# Nanobody substitutions against chagasin

The target was proteinase inhibitor I42, chagasin, from Spirosoma, possibly a single domain of it.

Target sequence: MNLGLLLHIVLSCTNLMPPEDSVRRVRQGEVFTISLPSSIGTGYTWQLARPADSTHLTFMSKRYIAANDLDGGPGTDQFTFRAVKKGRVRLRFQYVRPWEKTLPKDTRYQTFSITIF

Starting nanobody, numbered sequentially along the chain: QVQLQESGGGLVQAGGSLRLSCAASGRVSDDWIRAWFRQTPGKEREFVAAIYWEVGSTLYADSVKGRLTISRGNAKNTVSLQMNVLKPDDTAVYYCAAFDLTAELFKPYWGQGTQVTVSS

This is the structural model for those sequences.
């Protein structure tokens, strides 16, 4: 059995890991944004799955930015935070219709790991 | 704070039309969704129609497509529901709703409702 091949495969898999957690590094006191592509005509929009960790982050604003102002179409949900305390915190977002209380099993999620230095 | 007030409900014969209006008071934003829901006794509120205010995109329940139309109203901060070819099954209390998409978490606002009765 070729041990060199196995090690290469492991390293390749590590480098090609799906981005389950997008990584952000920000300075304490910095204002930063998370932008998530959204399609407004479907009724779906991004929201936090739970309140942000208020000891490390302050939520500042959320807005939708249309990609094309002539026609309704794809765009971006933009979330703005301030980093307030050093450490590591995760933000989980869910792509939902605001009026649906029970989420389907195939609900889209996006997670960000924020390191505040 | 936002408050919603519906108007335009009433009694109409099957095949007829009604136009509902919903006025919003307080601070509303272009990033909000305005919507109509309806409820019959003993059932949960059912989605009818929504409009994303800024871009004008609309979404409808399958049961009302082609008959009901959501749009911006004539007065400031109003949304309308034009209801055509009404059926007895459309009899319900109609609620205006607004969803604040700018908040950290969703924050829904509801009106008090207006009765629509469609006689056979």
């Amino acid at each position: 059995m070729n041990l060199g091949l196995l090690l290469h495969i492991v390293l390749s898999c590590t480098n090609l890991m799906p981005p389950e957690d997008s990584v952000r590094r920000v300075r304490q006191g910095e204002v930063f944004t998370i932008s998530l592509p959204s399609s407004i005509g479907t009724g779906y929009t991004w929201q936090l799955a739970r309140p942000a960790d208020s000891t490390h982050l302050t939520f500042m604003s959320k807005r939708y930015i249309a990609a094309n102002d002539l026609d309704g179409g794809p765009g971006t949900d933009q979330f703005t935070f301030r980093a307030v305390k050093k450490g590591r915190v995760r933000l989980r977002f869910q792509y939902v219709r605001p009026w649906e209380k029970t989420l389907p099993k195939d609900t889209r999620y996006q997670t960000f790991s924020i390191t505040i230095f | 704070q936002v408050q919603l007030q519906e108007s335009g409900g009433g009694l109409v014969q099957a095949g007829g039309s009604l136009r509902l209006s919903c006025a919003a008071s307080g601070r509303v934003s272009d990033d909000w969704i305005r919507a109509w829901f309806r409820q019959t006794p003993g059932k949960e509120r059912e989605f009818v129609a929504a409009i994303y205010w800024e871009v004008g995109s609309t979404l409808y329940a399958d049961s009302v497509k082609g008959r009901l139309t959501i749009s911006r109203g004539n007065a400031k901060n109003t949304v309308s529901l034009q209801m055509n070819v009404l059926k007895p099954d459309d009899t319900a209390v109609y609620y205006c709703a607004a969803f604040d998409l700018t908040a950290e978490l969703f924050k829904p606002y509801w009106g008090q409702g207006t009765q629509v009765t469609v006689s056979s």

All structures and binding effects below were computed rather than measured.

## 1. Glu104→Tyr

The sequence containing Glu104→Tyr was predicted to bind more loosely than the starting design, which remained the current lead. In CDR3, Glu104 had rested against target Leu48 and Phe59 and hydrogen-bonded to the backbone of target Ala52. Tyrosine added contact with target Pro51 and Phe79 and a backbone bond to Leu48, but lost the Ala52 bond, which may have mattered more.

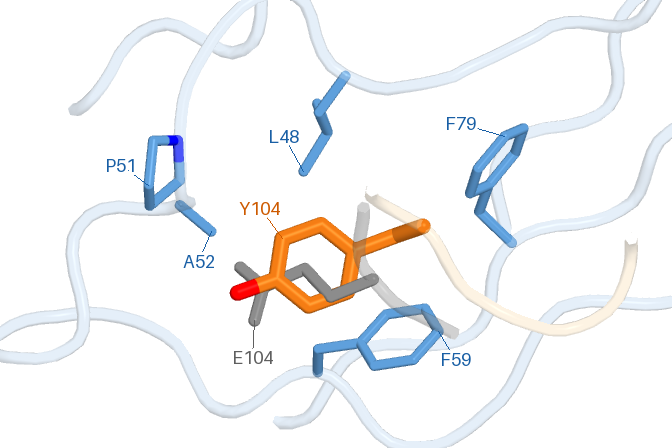
Glu104→Tyr, old side chain gray and new orange, with target Leu48, Pro51, Ala52, Phe59 and Phe79 in blue. The close-ups each come from a single predicted structure, whose polar contacts are dashed; the text goes by what most predictions agree on, which may be fewer bonds.

## 2. Ser57→Val

Against the current lead, Ser57→Val was predicted to be about equivalent and was dropped. This CDR2 serine had only grazed target Ile40, Gly41 and Gly72. Valine settled against Ile40, and binder Leu59 reached target Thr42, without evident benefit.

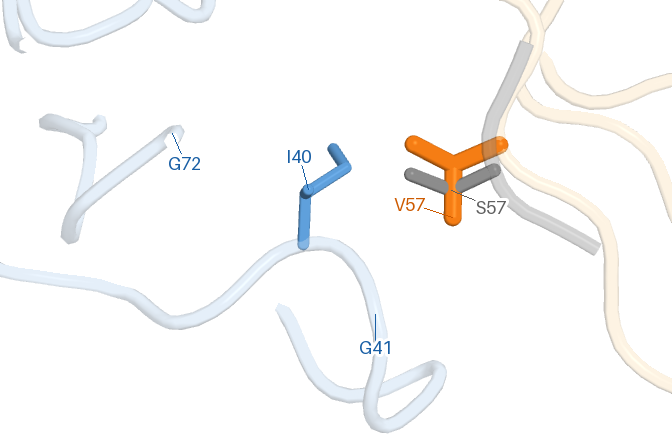
Ser57→Val with target Ile40, Gly41 and Gly72.

## 3. Ser57→Leu

Ser57→Leu made little predicted difference to complex formation and was not kept. Leucine turned serine's glancing contacts with target Ile40 and Gly41 into firmer packing, but a little more hydrophobic contact here apparently counted for little.

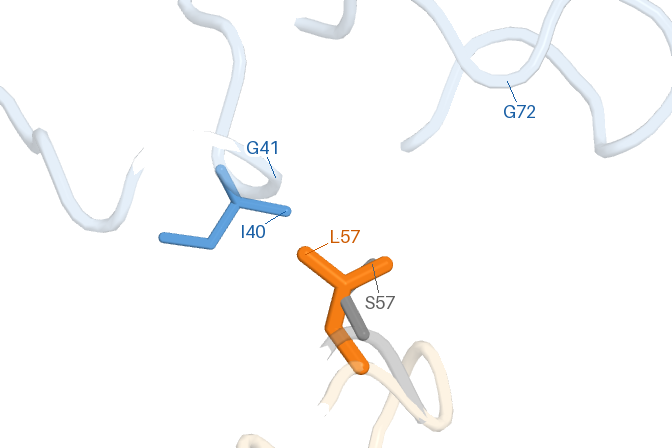
Ser57→Leu with target Ile40, Gly41 and Gly72.

## 4. Ile33→Leu

The predicted effect of Ile33→Leu was stronger binding, and this variant became the current lead. In CDR1, isoleucine had touched target Pro98 and Trp99, whereas leucine touched only Trp99. Binder Leu105 gained target Gln47, and binder Ala50 lost Trp99. The contacts did not explain the gain, though moving the branch away from the backbone may have eased the fit against the tryptophan.

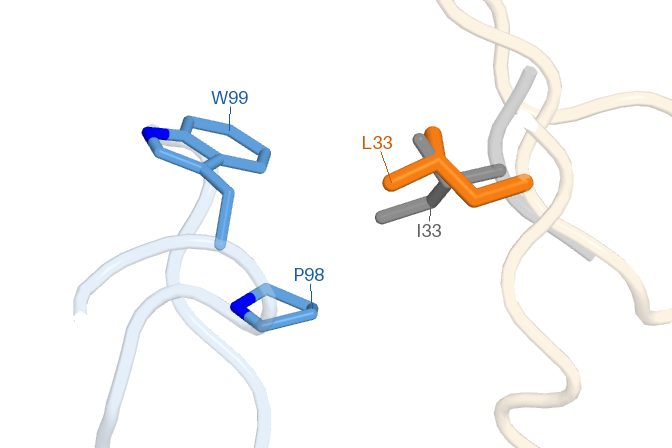
Ile33→Leu with target Pro98 and Trp99.

## 5. Ser57→Ile

The sequence containing Ser57→Ile was predicted to bind about as tightly as the current lead and was set aside. Serine's contact with target Asp71 gave way to one with target Gly72, and binder Leu105 lost target Gln47. Position 57 seemed tolerant of aliphatic side chains.

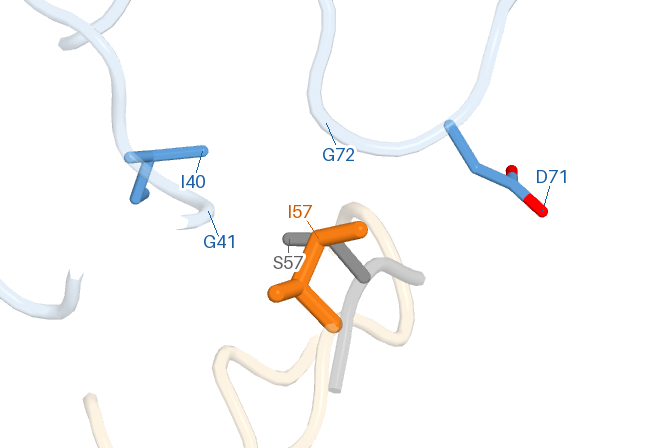
Ser57→Ile with target Ile40, Gly41, Asp71 and Gly72.

## 6. Leu101→Lys/Glu104→Met/Phe106→Gln

Against the current lead, Leu101→Lys/Glu104→Met/Phe106→Gln was far weaker in the prediction and was discarded. Lys101 lost leucine's backbone bond to target Lys62 and its packing on target Pro98, perhaps through repulsion between the lysines. Met104 lacked the bond to target Ala52. Gln106 kept Pro98 and made a backbone bond to target Gln47, but gave up the ring's packing against target Thr45, Gln47 and Val96. Any of these CDR3 changes could have contributed.

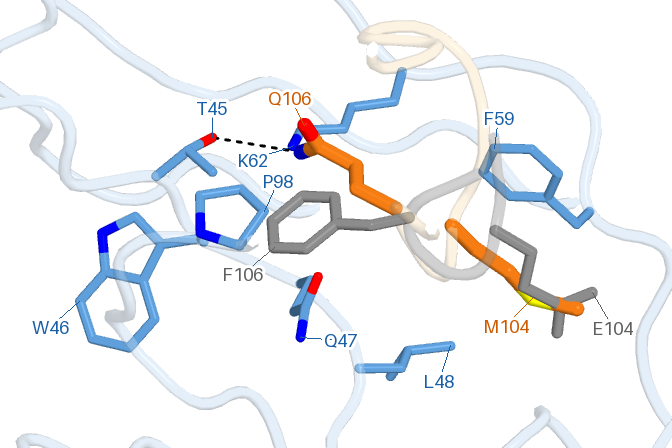
Phe106→Gln and Glu104→Met with target Thr45, Gln47, Leu48, Phe59 and Pro98.

## 7. Asp31→Leu/Glu54→Phe/Glu104→Val

Asp31→Leu/Glu54→Phe/Glu104→Val brought a large predicted loss in complex formation and was rejected. It could not be placed reliably on the target, so its contacts were unknown. Binder Asp31 (CDR1) and Glu54 (CDR2) had made no consistent contact, leaving Val104 the natural suspect, since its side chain cannot hydrogen-bond to target Ala52. Removing three negative charges together could also have mattered.

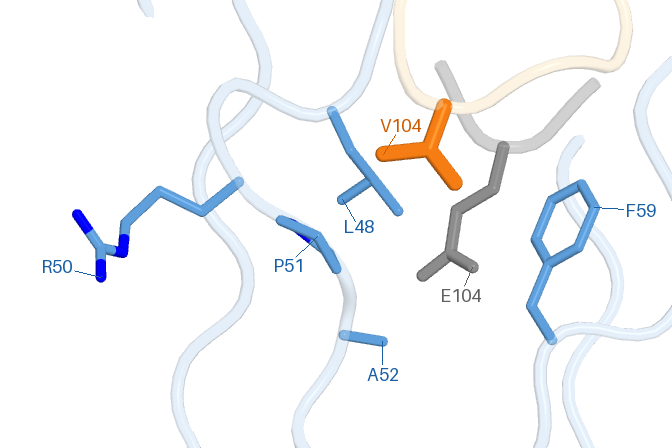
Glu104→Val, laid onto the earlier design's pose, with target Leu48, Pro51, Ala52 and Phe59.

## 8. Thr58→Tyr/Thr102→Trp/Ala103→Phe

The expected effect of Thr58→Tyr/Thr102→Trp/Ala103→Phe was weaker binding, so the current lead stood. Thr102 and Ala103 in CDR3 had only brushed target Phe59 and Lys62. Trp102 spread across target Ile40, Lys62, Arg63 and Tyr64, while Phe103 stayed marginal and Tyr58 in CDR2 lost a faint contact with target Asp71. The mostly added contacts did not explain the loss, although bulky rings may have strained the loops.

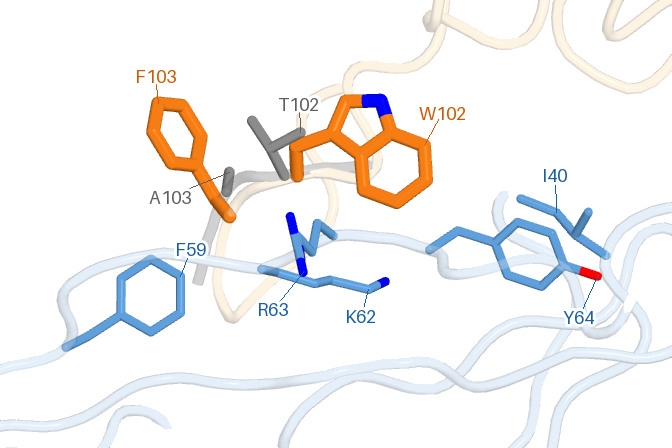
Thr102→Trp and Ala103→Phe with target Ile40, Phe59, Lys62, Arg63 and Tyr64.

## 9. Tyr52→Ile/Phe99→Leu/Phe106→Leu

The sequence containing Tyr52→Ile/Phe99→Leu/Phe106→Leu was predicted to bind more loosely and was dropped. In CDR2, Ile52 still touched target Ile40 but lost tyrosine's hydrogen bonds to the backbone of target Ile40 and Gly43. In CDR3, Leu99 no longer reached target Trp99, and Leu106 lost target Thr45 and Val96. Removing three rings thinned the interface in several places, so no single cause emerged.

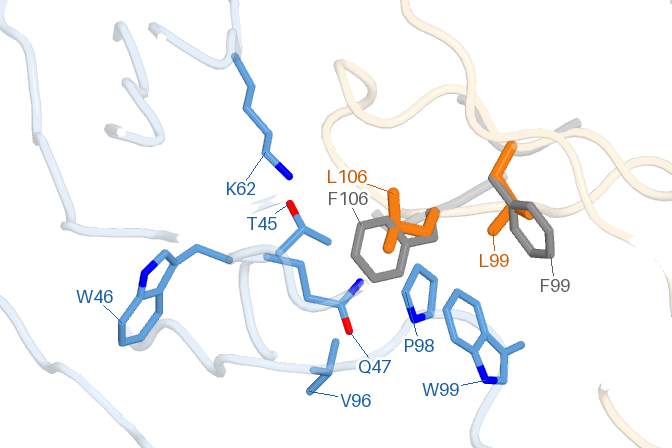
Phe106→Leu and Phe99→Leu with target Thr45, Gln47, Val96, Pro98 and Trp99.

## 10. Thr102→Gly/Leu105→Ile/Phe106→Ile

Against the current lead, Thr102→Gly/Leu105→Ile/Phe106→Ile was predicted to be stronger, and all three substitutions were carried forward. Gly102 stayed peripheral. Ile105 kept target Leu48 and Pro51 while exchanging Gln47 for Arg50. Ile106 lost target Thr45 and Val96 but kept Gln47 and Pro98, adding a backbone bond to Gln47. A flexible glycine and two β-branched residues may have seated CDR3 better along this target strand, though their shares could not be separated.

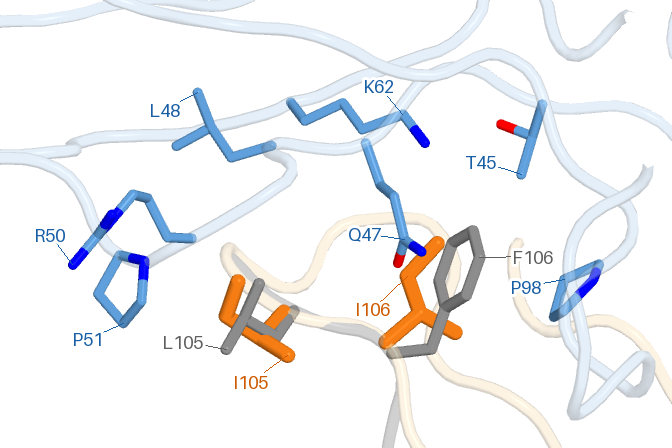
Phe106→Ile and Leu105→Ile with target Gln47, Leu48, Arg50, Pro51 and Pro98.

## 11. Tyr52→Asn/Gly56→Phe/Ile106→Leu

For Tyr52→Asn/Gly56→Phe/Ile106→Leu, the computed consequence for complex formation was a loss, and the variant was not kept. The shorter Asn52 scarcely reached target Ile40, and Phe56 in CDR2 only skimmed target Asp71, as glycine had. Leu106 retained its packing but lost the backbone bond to target Gln47. The changes at 52 and 106 were both plausible causes.

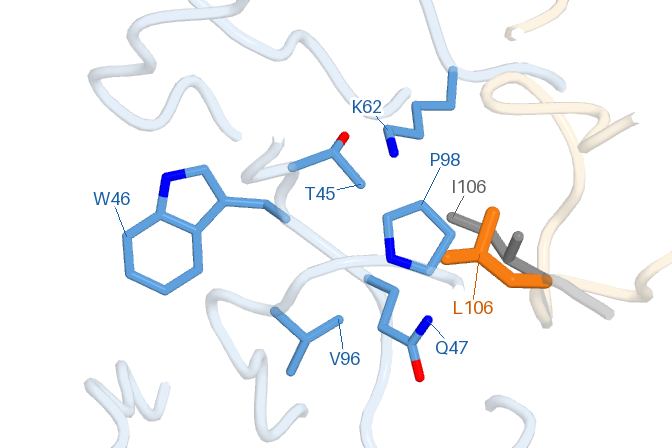
Ile106→Leu with target Thr45, Gln47, Val96 and Pro98.

## 12. Arg34→Met/Ser57→Ile/Glu104→Gln

The predicted effect of Arg34→Met/Ser57→Ile/Glu104→Gln was stronger binding, making this the current lead. Gln104 kept the bond to target Ala52 and the packing on target Leu48 and Phe59, lost Pro51, and added a backbone bond to Leu48. Its amide can donate a hydrogen bond as well as accept one, which may suit exposed backbone. Ile57 lay against target Ile40 and Asp71, and binder Tyr52 gained a bond to target Gly41.

Position 34 in CDR1 made no consistent contact before or after. Ser57→Ile had been neutral alone in an earlier background, hinting at the other two substitutions without isolating either.

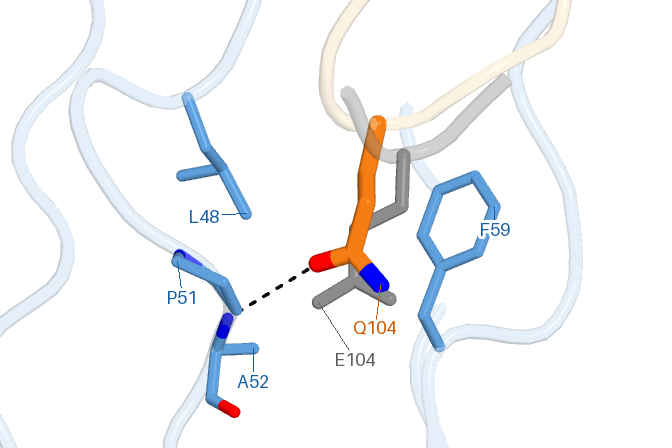
Glu104→Gln with target Leu48, Pro51, Ala52 and Phe59.

## 13. Tyr52→Asn/Phe99→Tyr/Ile106→Val

The sequence containing Tyr52→Asn/Phe99→Tyr/Ile106→Val was predicted to bind more loosely and was set aside. Tyr99 and Val106 preserved their predecessors' contacts. Asn52 kept target Ile40 but lost the bonds to the backbone of target Gly41 and Gly43, and binder Ile57 slipped off Ile40. The visible damage therefore pointed toward position 52.

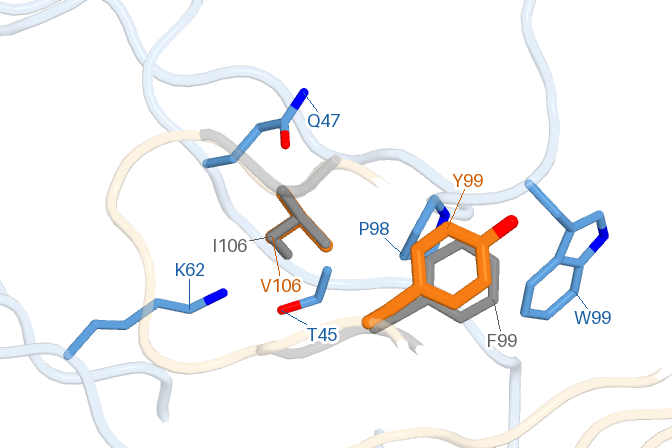
Ile106→Val and Phe99→Tyr with target Gln47, Pro98 and Trp99.

## 14. Tyr52→Val/Phe99→Leu/Leu101→Val

Against the current lead, Tyr52→Val/Phe99→Leu/Leu101→Val was predicted to be far weaker and was discarded. Val52 lost tyrosine's hydrogen bonds and only grazed target Ile40. Binder Leu99 and Leu33 both lost target Trp99, while Val101 kept the backbone bond to target Lys62. Loosening two patches at once may explain the size of the drop.

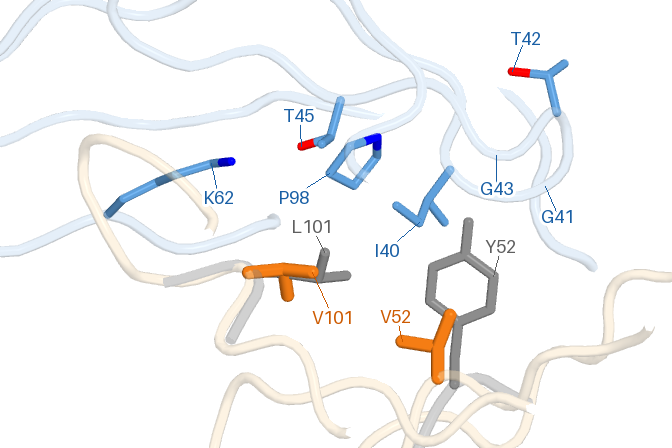
Tyr52→Val and Leu101→Val with target Ile40, Gly41, Gly43 and Lys62.

## 15. Tyr52→Leu/Phe99→Val/Ile105→Glu

Tyr52→Leu/Phe99→Val/Ile105→Glu caused a large modelled loss in complex formation and was rejected. Leu52 touched target Ile40 and Tyr64 without hydrogen bonding, and Val99 fell short of target Trp99. Glu105 abandoned isoleucine's packing on target Leu48, Arg50 and Pro51, and the flanking backbone bonds from binder Gln104 and Ile106 disappeared. A charge seemed ill suited to that largely nonpolar patch, despite the arginine.

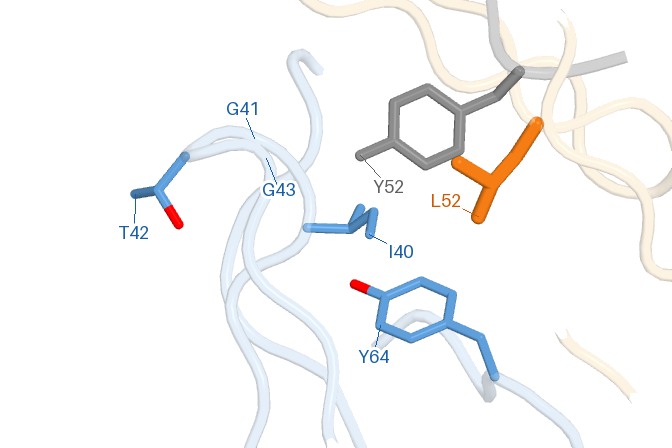
Tyr52→Leu with target Ile40, Gly41, Gly43 and Tyr64.

## 16. Tyr52→Leu

The expected effect of Tyr52→Leu alone was weaker binding, so the current lead stayed. Leucine kept target Ile40 but lost the packing on Gly41 and the bonds to Gly41 and Gly43, while binder Ile57 shifted from Ile40 to Gly41. Glycines leave their backbone accessible, and tyrosine's reach and hydroxyl probably exploited this. The loss was smaller than in variant 15, suggesting that the other substitutions there had added harm.

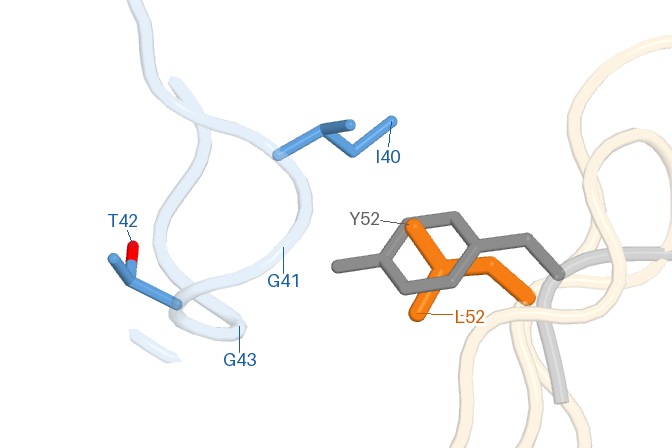
Tyr52→Leu with target Ile40, Gly41, Thr42 and Gly43.

## 17. Asp31→Asn/Phe99→Tyr/Leu101→Pro

The sequence containing Asp31→Asn/Phe99→Tyr/Leu101→Pro was predicted to bind more loosely and was dropped. Tyr99 retained target Pro98 and Trp99, and Pro101 retained the backbone bond to target Lys62. Asn31 lost aspartate's faint contacts with target Lys62, Arg63 and Tyr64, and binder Tyr52 lost target Gly41. Weaker charge attraction or a stiffer CDR3 were possible reasons, but the contacts did not settle it.

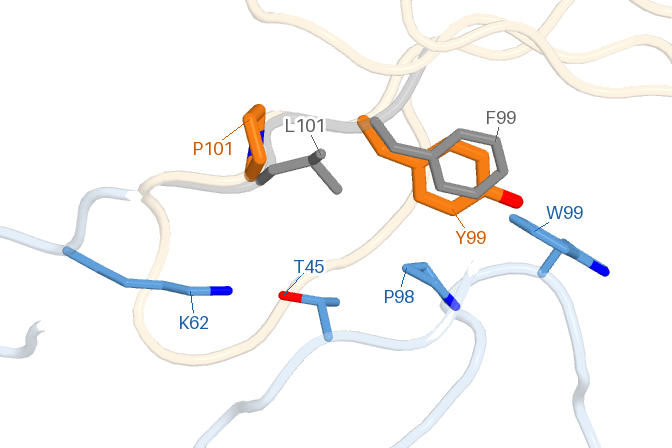
Phe99→Tyr and Leu101→Pro with target Lys62, Pro98 and Trp99.

## What the predictions favored

The best design was variant 12, predicted with a confident interface to bind far better than the start. It carried Ile33→Leu/Arg34→Met/Ser57→Ile/Thr102→Gly/Glu104→Gln/Leu105→Ile/Phe106→Ile.

Final sequence: QVQLQESGGGLVQAGGSLRLSCAASGRVSDDWLMAWFRQTPGKEREFVAAIYWEVGITLYADSVKGRLTISRGNAKNTVSLQMNVLKPDDTAVYYCAAFDLGAQIIKPYWGQGTQVTVSS

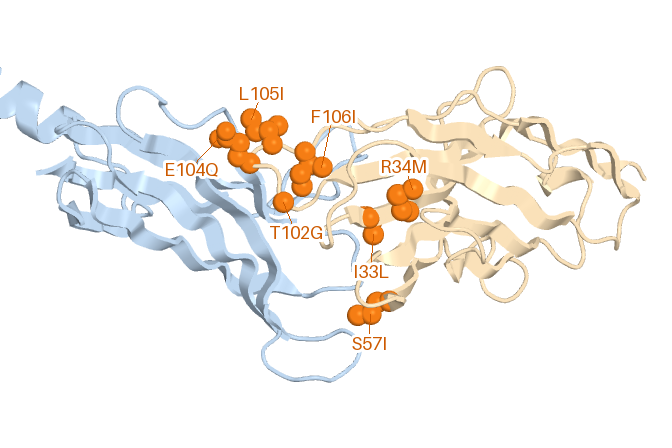
The final complex, target pale blue and binder pale orange, with side chains that differ from the start as orange spheres.

The predictions favored a hydrophobic cradle for target Trp99, built from binder Leu33, Phe99 and framework Phe37 and Phe47. They also favored Tyr52, which bonded to the backbone of the target's Ile40–Gly43 loop, while neighboring position 57 accepted serine or aliphatic residues.

In CDR3, the preferred pattern was Gln104 bonding to target Leu48 and Ala52, Ile105 covering target Leu48 and Pro51, and Ile106 against target Pro98 with a backbone bond to Gln47. Leu101 supplied a backbone bond to target Lys62.

The clearest things to avoid were losing Tyr52 and losing the Ala52 bond from position 104. On evidence from combined substitutions only, the predictions also disfavored replacing Phe99, lysine at 101, bulky rings at 102 and 103, and glutamate at 105.